Designing a minibinder against a Clostridioides difficile tetratricopeptide repeat protein

A glutamate stands out at this site, set on a target helix beside a strip of largely nonpolar side chains. The target is a tetratricopeptide repeat protein from Clostridioides difficile, possibly one domain of it, and the design is a 63-residue minibinder that meets it with two helices. All structures and effects on binding described here are computed, not measured.

Target sequence: MEIDDKNPLAYYTQSYIYIELQRYDEALKSIDKYLEYLDKNNEAYKIDASDAYNLRGVIFMSKSEFNKARESYNKALELNPDNEYAKTNLNDIKGL

Starting binder: SLSNKQIVVMILQGMLEIVREMRRQSDGDDDEEIIEEILEEMLPIVLGIIEEMQREEEAAAAQ

Each step changes the baseline, which is the best binder design so far, and is compared with it.

1. What does L39H do on helix 2? Prediction: It underperforms the baseline by a wide margin in silico. Binder L39 rests against target E20 and L21, whereas the histidine variant cannot be placed reliably. A polar ring probably suits this spot less well than leucine.

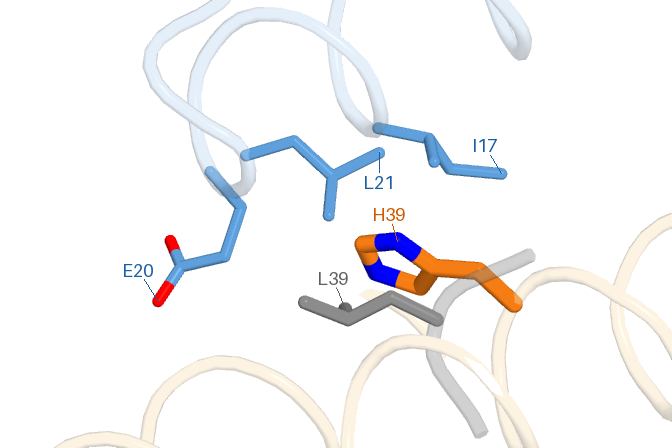
L39H overlaid on the baseline pose near target I17, E20 and L21, with the old side chain gray, the new one orange and target residues blue. Throughout, dashed lines are the polar contacts of just the one model drawn; the text follows the consensus of the predictions, so the two can differ.

2. How does K5E, on helix 1, fare? Prediction: In silico, it underperforms badly. Binder K5 lies along target L9, Y12 and D48 and forms salt bridges with D48 and D51. With glutamate, no dependable binding arrangement emerges, plausibly because a negative charge would now face both aspartates.

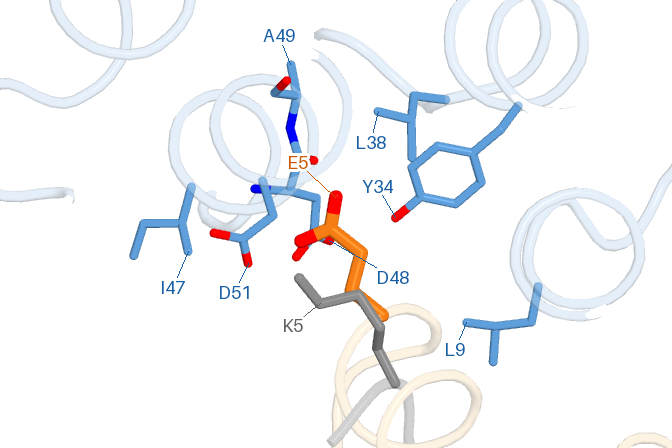
K5E overlaid on the baseline pose, with target residues including L9, Y34, D48 and D51.

3. What follows from E52I on helix 2? Prediction: The variant roughly matches the baseline in silico and is not kept. Neither glutamate nor isoleucine makes lasting contact with the target, which may be why the charge matters so little here.

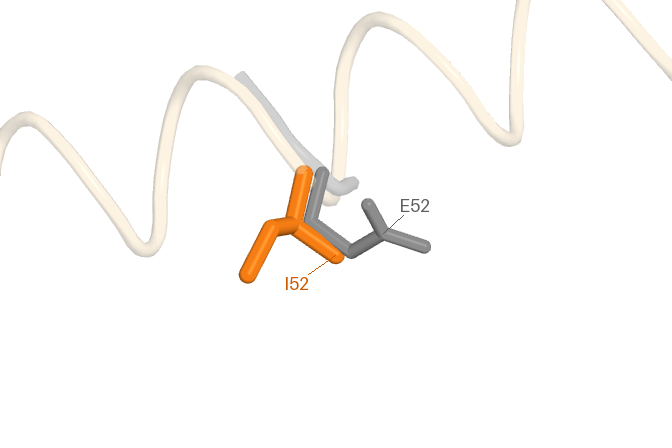
E52I, with no target residue near enough to draw.

4. What happens with M42F on helix 2? Prediction: This change underperforms severely in silico. Binder M42 only grazes target I17, yet phenylalanine leaves the binder's placement uncertain. So light a contact explains little, though there may be no room for a rigid ring.

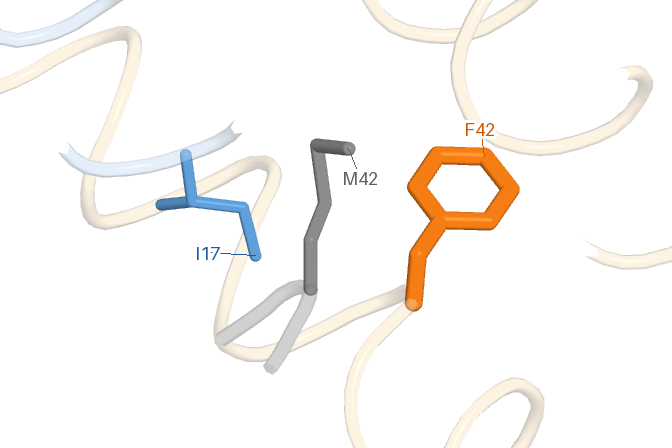
M42F overlaid on the baseline pose beside target I17.

5. How do L12N on helix 1 and E36D on helix 2 fare together? Prediction: The pair underperforms in silico. Binder L12 touches target T13, Y16 and I17; asparagine keeps the first two and hydrogen-bonds to T13, but loses I17. Binder residue 36 stays against target L21. Elsewhere, binder V8, M15 and V19 gain contacts while V9, R20 and V46 lose some. Putting a polar group in a nonpolar patch may be the cost, but neither change is tested alone.

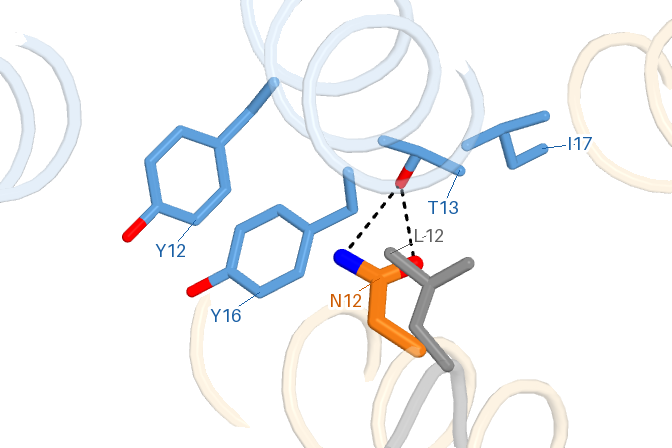
L12N among target Y12, T13, Y16 and I17.

6. What about V8I on helix 1 with L39D on helix 2? Prediction: Together they underperform heavily in silico. Binder V8 only brushes target L9 and T13, while binder L39 sits against target E20 and L21. The variant has no convincing placement. An aspartate next to target E20 is the likelier cause, though V8I may contribute.

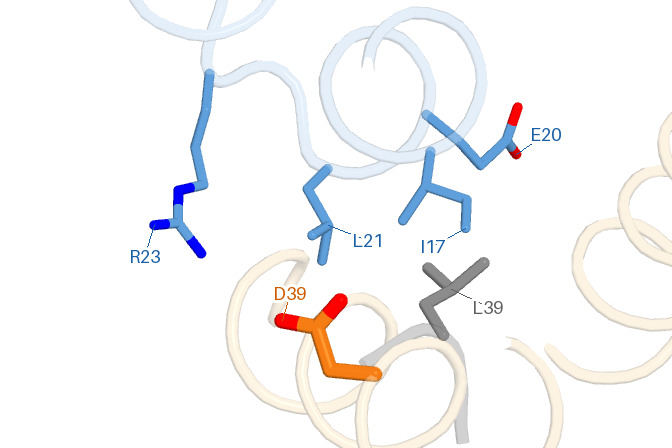
L39D overlaid on the baseline pose near target I17, E20, L21 and R23.

7. How does L39W compare? Prediction: Tryptophan greatly underperforms leucine in silico. The packing against target E20 and L21 gives way to an uncertain complex. With histidine, aspartate and tryptophan variants all faring poorly, this helix 2 position seems to need both nonpolar character and moderate size.

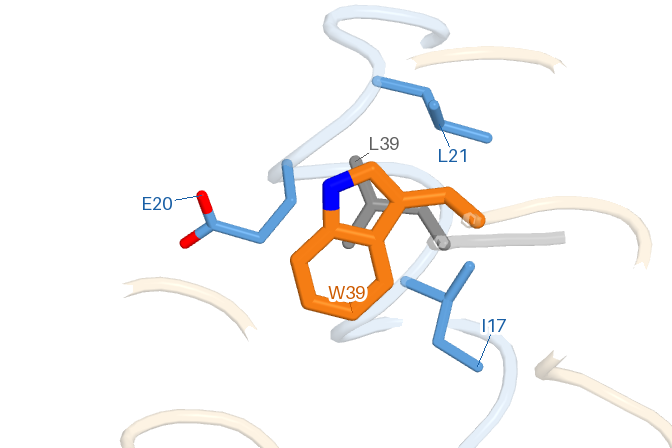
L39W near target I17, E20 and L21.

8. What is the effect of K5M? Prediction: The design underperforms sharply in silico. Methionine resembles lysine in shape but cannot form its salt bridges to target D48 and D51, and the binder is no longer placed reliably. This suggests that the positive charge itself is useful on this end of helix 1.

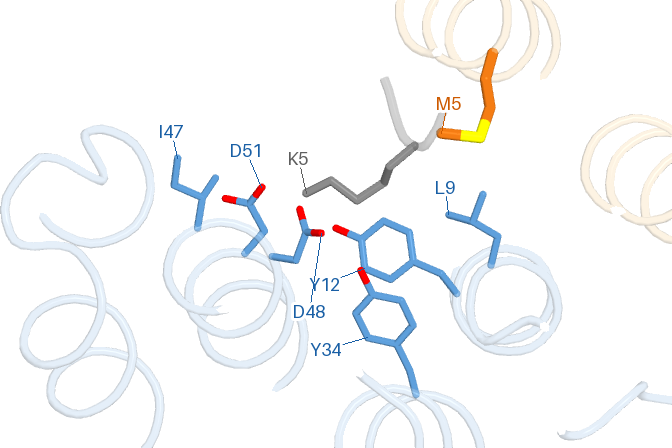
K5M overlaid on the baseline pose, with target residues including L9, Y12, D48 and D51.

9. What does E40Y do on helix 2? Prediction: It outperforms the starting design in silico and becomes the baseline. Binder E40 forms a salt bridge with target R23. Tyrosine hydrogen-bonds to that arginine instead and lies against target M1 and L21, while binder L43 also reaches M1. An uncharged side chain may better suit this partly nonpolar surface.

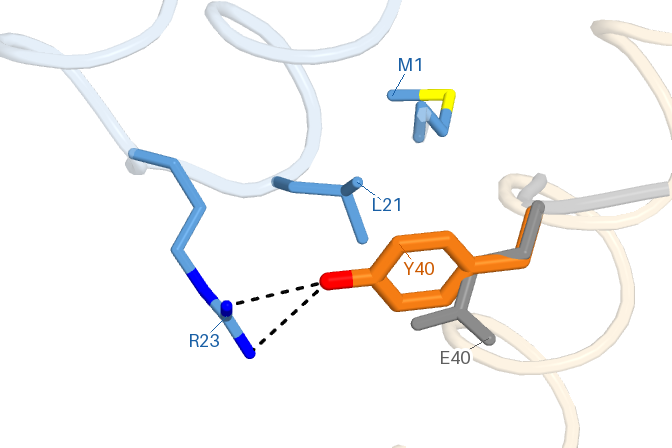
E40Y with target M1, L21 and R23.

10. What comes of V9D on helix 1 plus R55E on helix 2? Prediction: The combination outperforms the baseline in silico, and both changes are kept. Binder D9 retains valine's contact with target Y12 and adds a hydrogen bond to it; binder L12 now touches Y12 too. Binder residue 55 has no lasting target contact in either form. The hydrogen bond is a plausible explanation, but an indirect effect of R55E cannot be excluded.

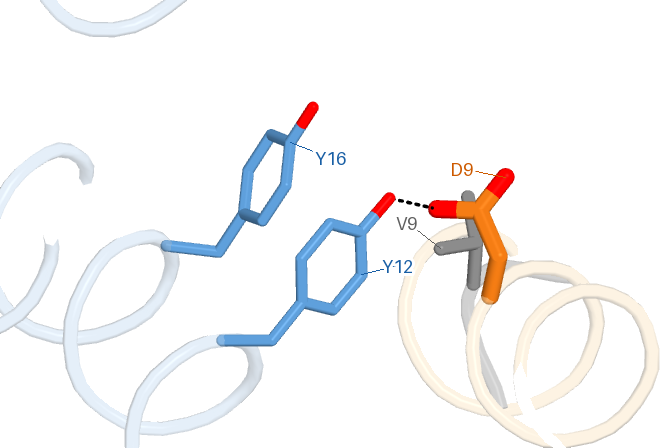
V9D beside target Y12 and Y16.

11. How does R23L on the binder's helix 1 fare? Prediction: By a large margin, it underperforms in silico. Binder R23 forms a salt bridge with target E20 and a hydrogen bond to its backbone. Leucine can supply neither and makes no steady contact, so the arginine appears to be an important anchor.

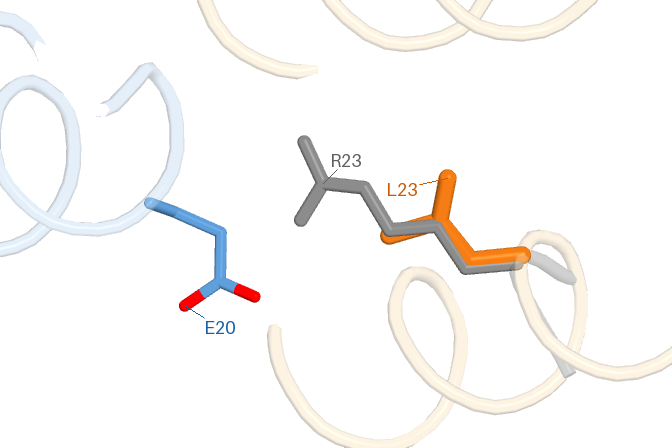
Binder R23L near target E20.

12. What happens when R20Y on helix 1 accompanies E36V on helix 2? Prediction: This variant underperforms in silico. Binder R20 lies against target E20 and pairs with its charge, and tyrosine loses both interactions. Binder V36 preserves the contact with target L21. The missing salt bridge is the likelier cause, although the changes are not separated.

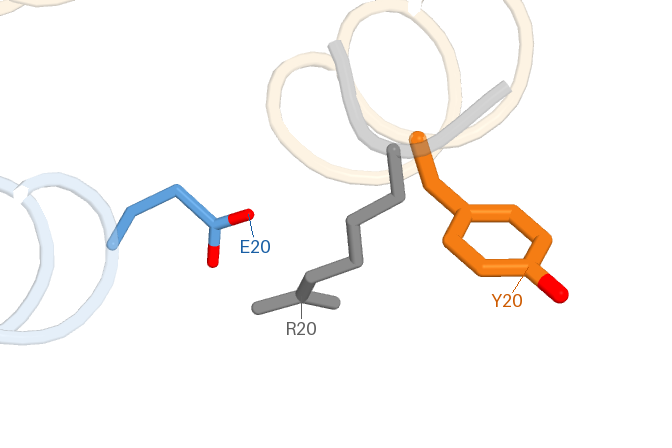
R20Y near target E20.

13. Where does Y40I leave the design? Prediction: It is about level with the baseline in silico, so Y40 stays. Isoleucine only skims target M1 and L21 and lacks the hydrogen bond to target R23. Tyrosine's particular contacts thus seem dispensable, and the gain in step 9 may owe more to removing glutamate.

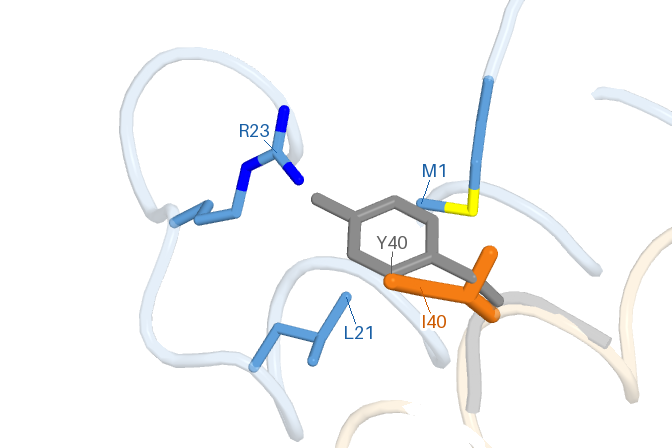
Y40I with target M1, L21 and R23.

14. What does K5M do on the present baseline? Prediction: It underperforms in silico, though less severely than in step 8. Methionine settles against target L9, Y12 and Y34 but gives up the salt bridges to D48 and D51. The changes kept since then may help hold the binder in place, yet lysine is still favored.

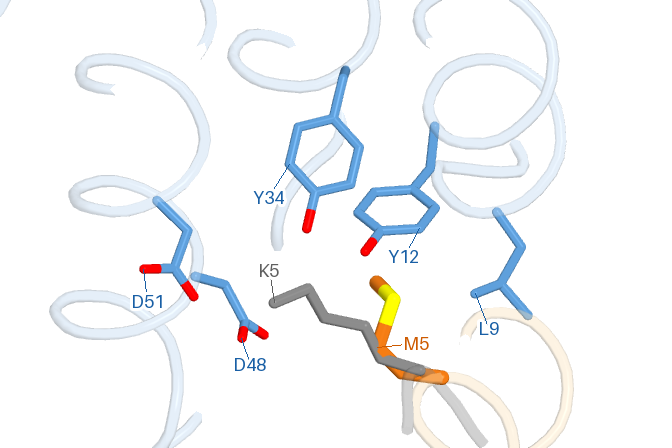
K5M among target L9, Y12, Y34, D48 and D51.

15. What follows from P44E on helix 2? Prediction: Glutamate outperforms proline in silico and is carried forward. Binder P44 has no regular target contact, whereas E44 touches target M1. Binder L39 gains target I17, and binder Y40 loses M1. Removing a proline may let the helix sit more favorably, so the benefit need not come from the new contact alone.

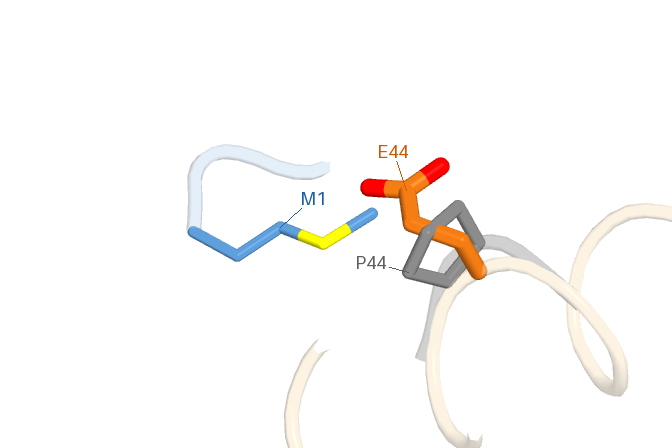
P44E beside target M1.

16. How do M42I and L47F, both on helix 2, compare with the baseline? Prediction: In silico the pair outperforms it, and both are kept. Binder I42 meets target I17, where methionine in the baseline has no steady contact. Binder F47 keeps leucine's contacts with target M1 and A10 and extends to I3 and T13, while binder L43 and E44 let go of M1. Fuller nonpolar packing probably helps, but neither change can be credited alone.

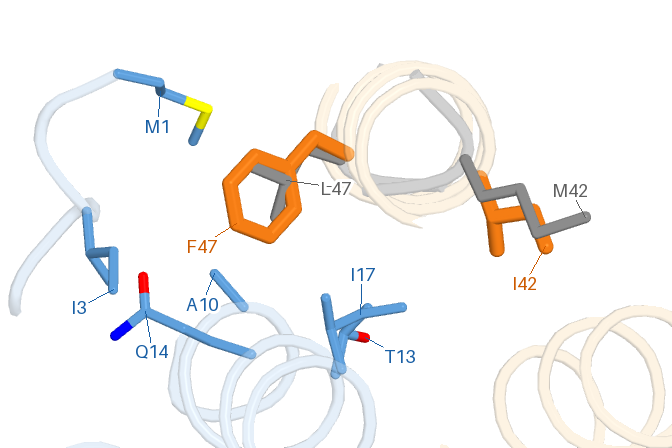
L47F and M42I with target M1, I3, A10, T13, Q14 and I17.

17. What is the effect of L12F on helix 1? Prediction: It underperforms markedly in silico, falling far behind the baseline. Phenylalanine keeps target T13 and Y16 and adds I17; binder E36 gains a salt bridge to target R23, and binder I50 reaches target A10. However, binder D9 loses its hydrogen bond and packing with target Y12, and binder L16 loses target E20. The larger ring may shift helix 1, costing more than the new contacts repay.

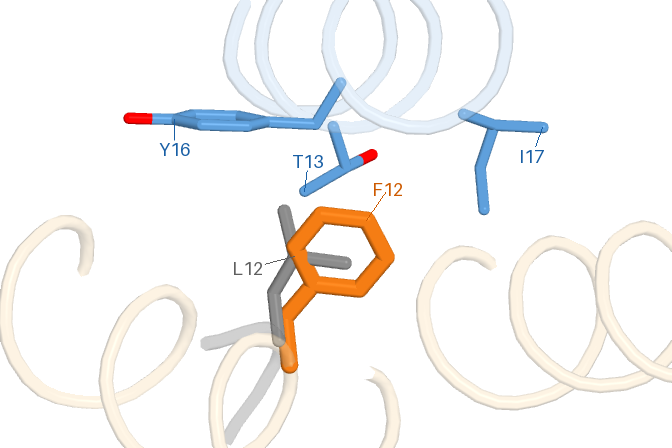
L12F against target T13, Y16 and I17.

18. What happens with I50R on helix 2? Prediction: Arginine greatly underperforms isoleucine in silico. Binder I50 rests on target L9, and the variant finds no reliable placement. A long, charged side chain is probably a poor partner for that leucine.

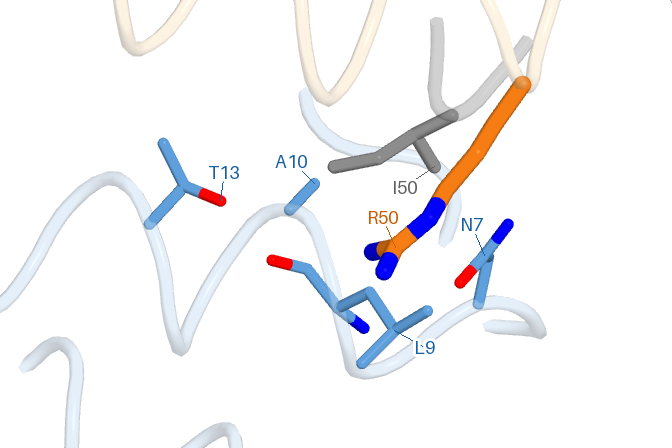
I50R overlaid on the baseline pose near target N7, L9, A10 and T13.

The best design is the baseline from step 16. It carries V9D, E40Y, M42I, P44E, L47F and R55E, far outperforms the start in silico, and has a confidently predicted interface.

Final binder: SLSNKQIVDMILQGMLEIVREMRRQSDGDDDEEIIEEILYEILEIVFGIIEEMQEEEEAAAAQ

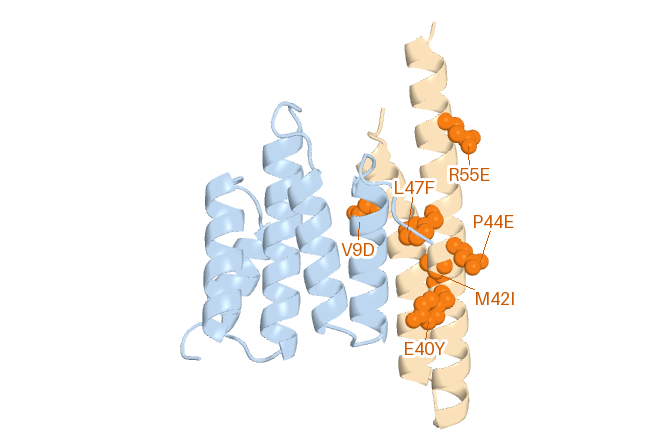
The final complex, with the target pale blue, the binder pale orange and side chains that differ from the start as orange spheres.

What does this target want from a binder? The predictions favor a nonpolar middle with positive charges at both ends of helix 1: binder K5 for target D48 and D51, and binder R20 and R23 for target E20. Between them, binder L12 and L16 cover target Y16, and binder D9, introduced alongside R55E, offers a hydrogen bond to target Y12.

On helix 2, they favor medium-sized aliphatic side chains, with binder L39, I42 and L43 around target I17 and binder I50 on target L9. A ring fits at binder position 47, over target M1, I3, A10 and T13, at least in company with I42. Tyrosine and isoleucine serve about equally at binder position 40, and glutamate is preferred to proline at 44.

The predictions argue against removing the positive anchors, placing polar or charged groups at binder positions 12, 39 or 50, and putting bulky rings at 12, 39 or 42, even where a ring adds contacts.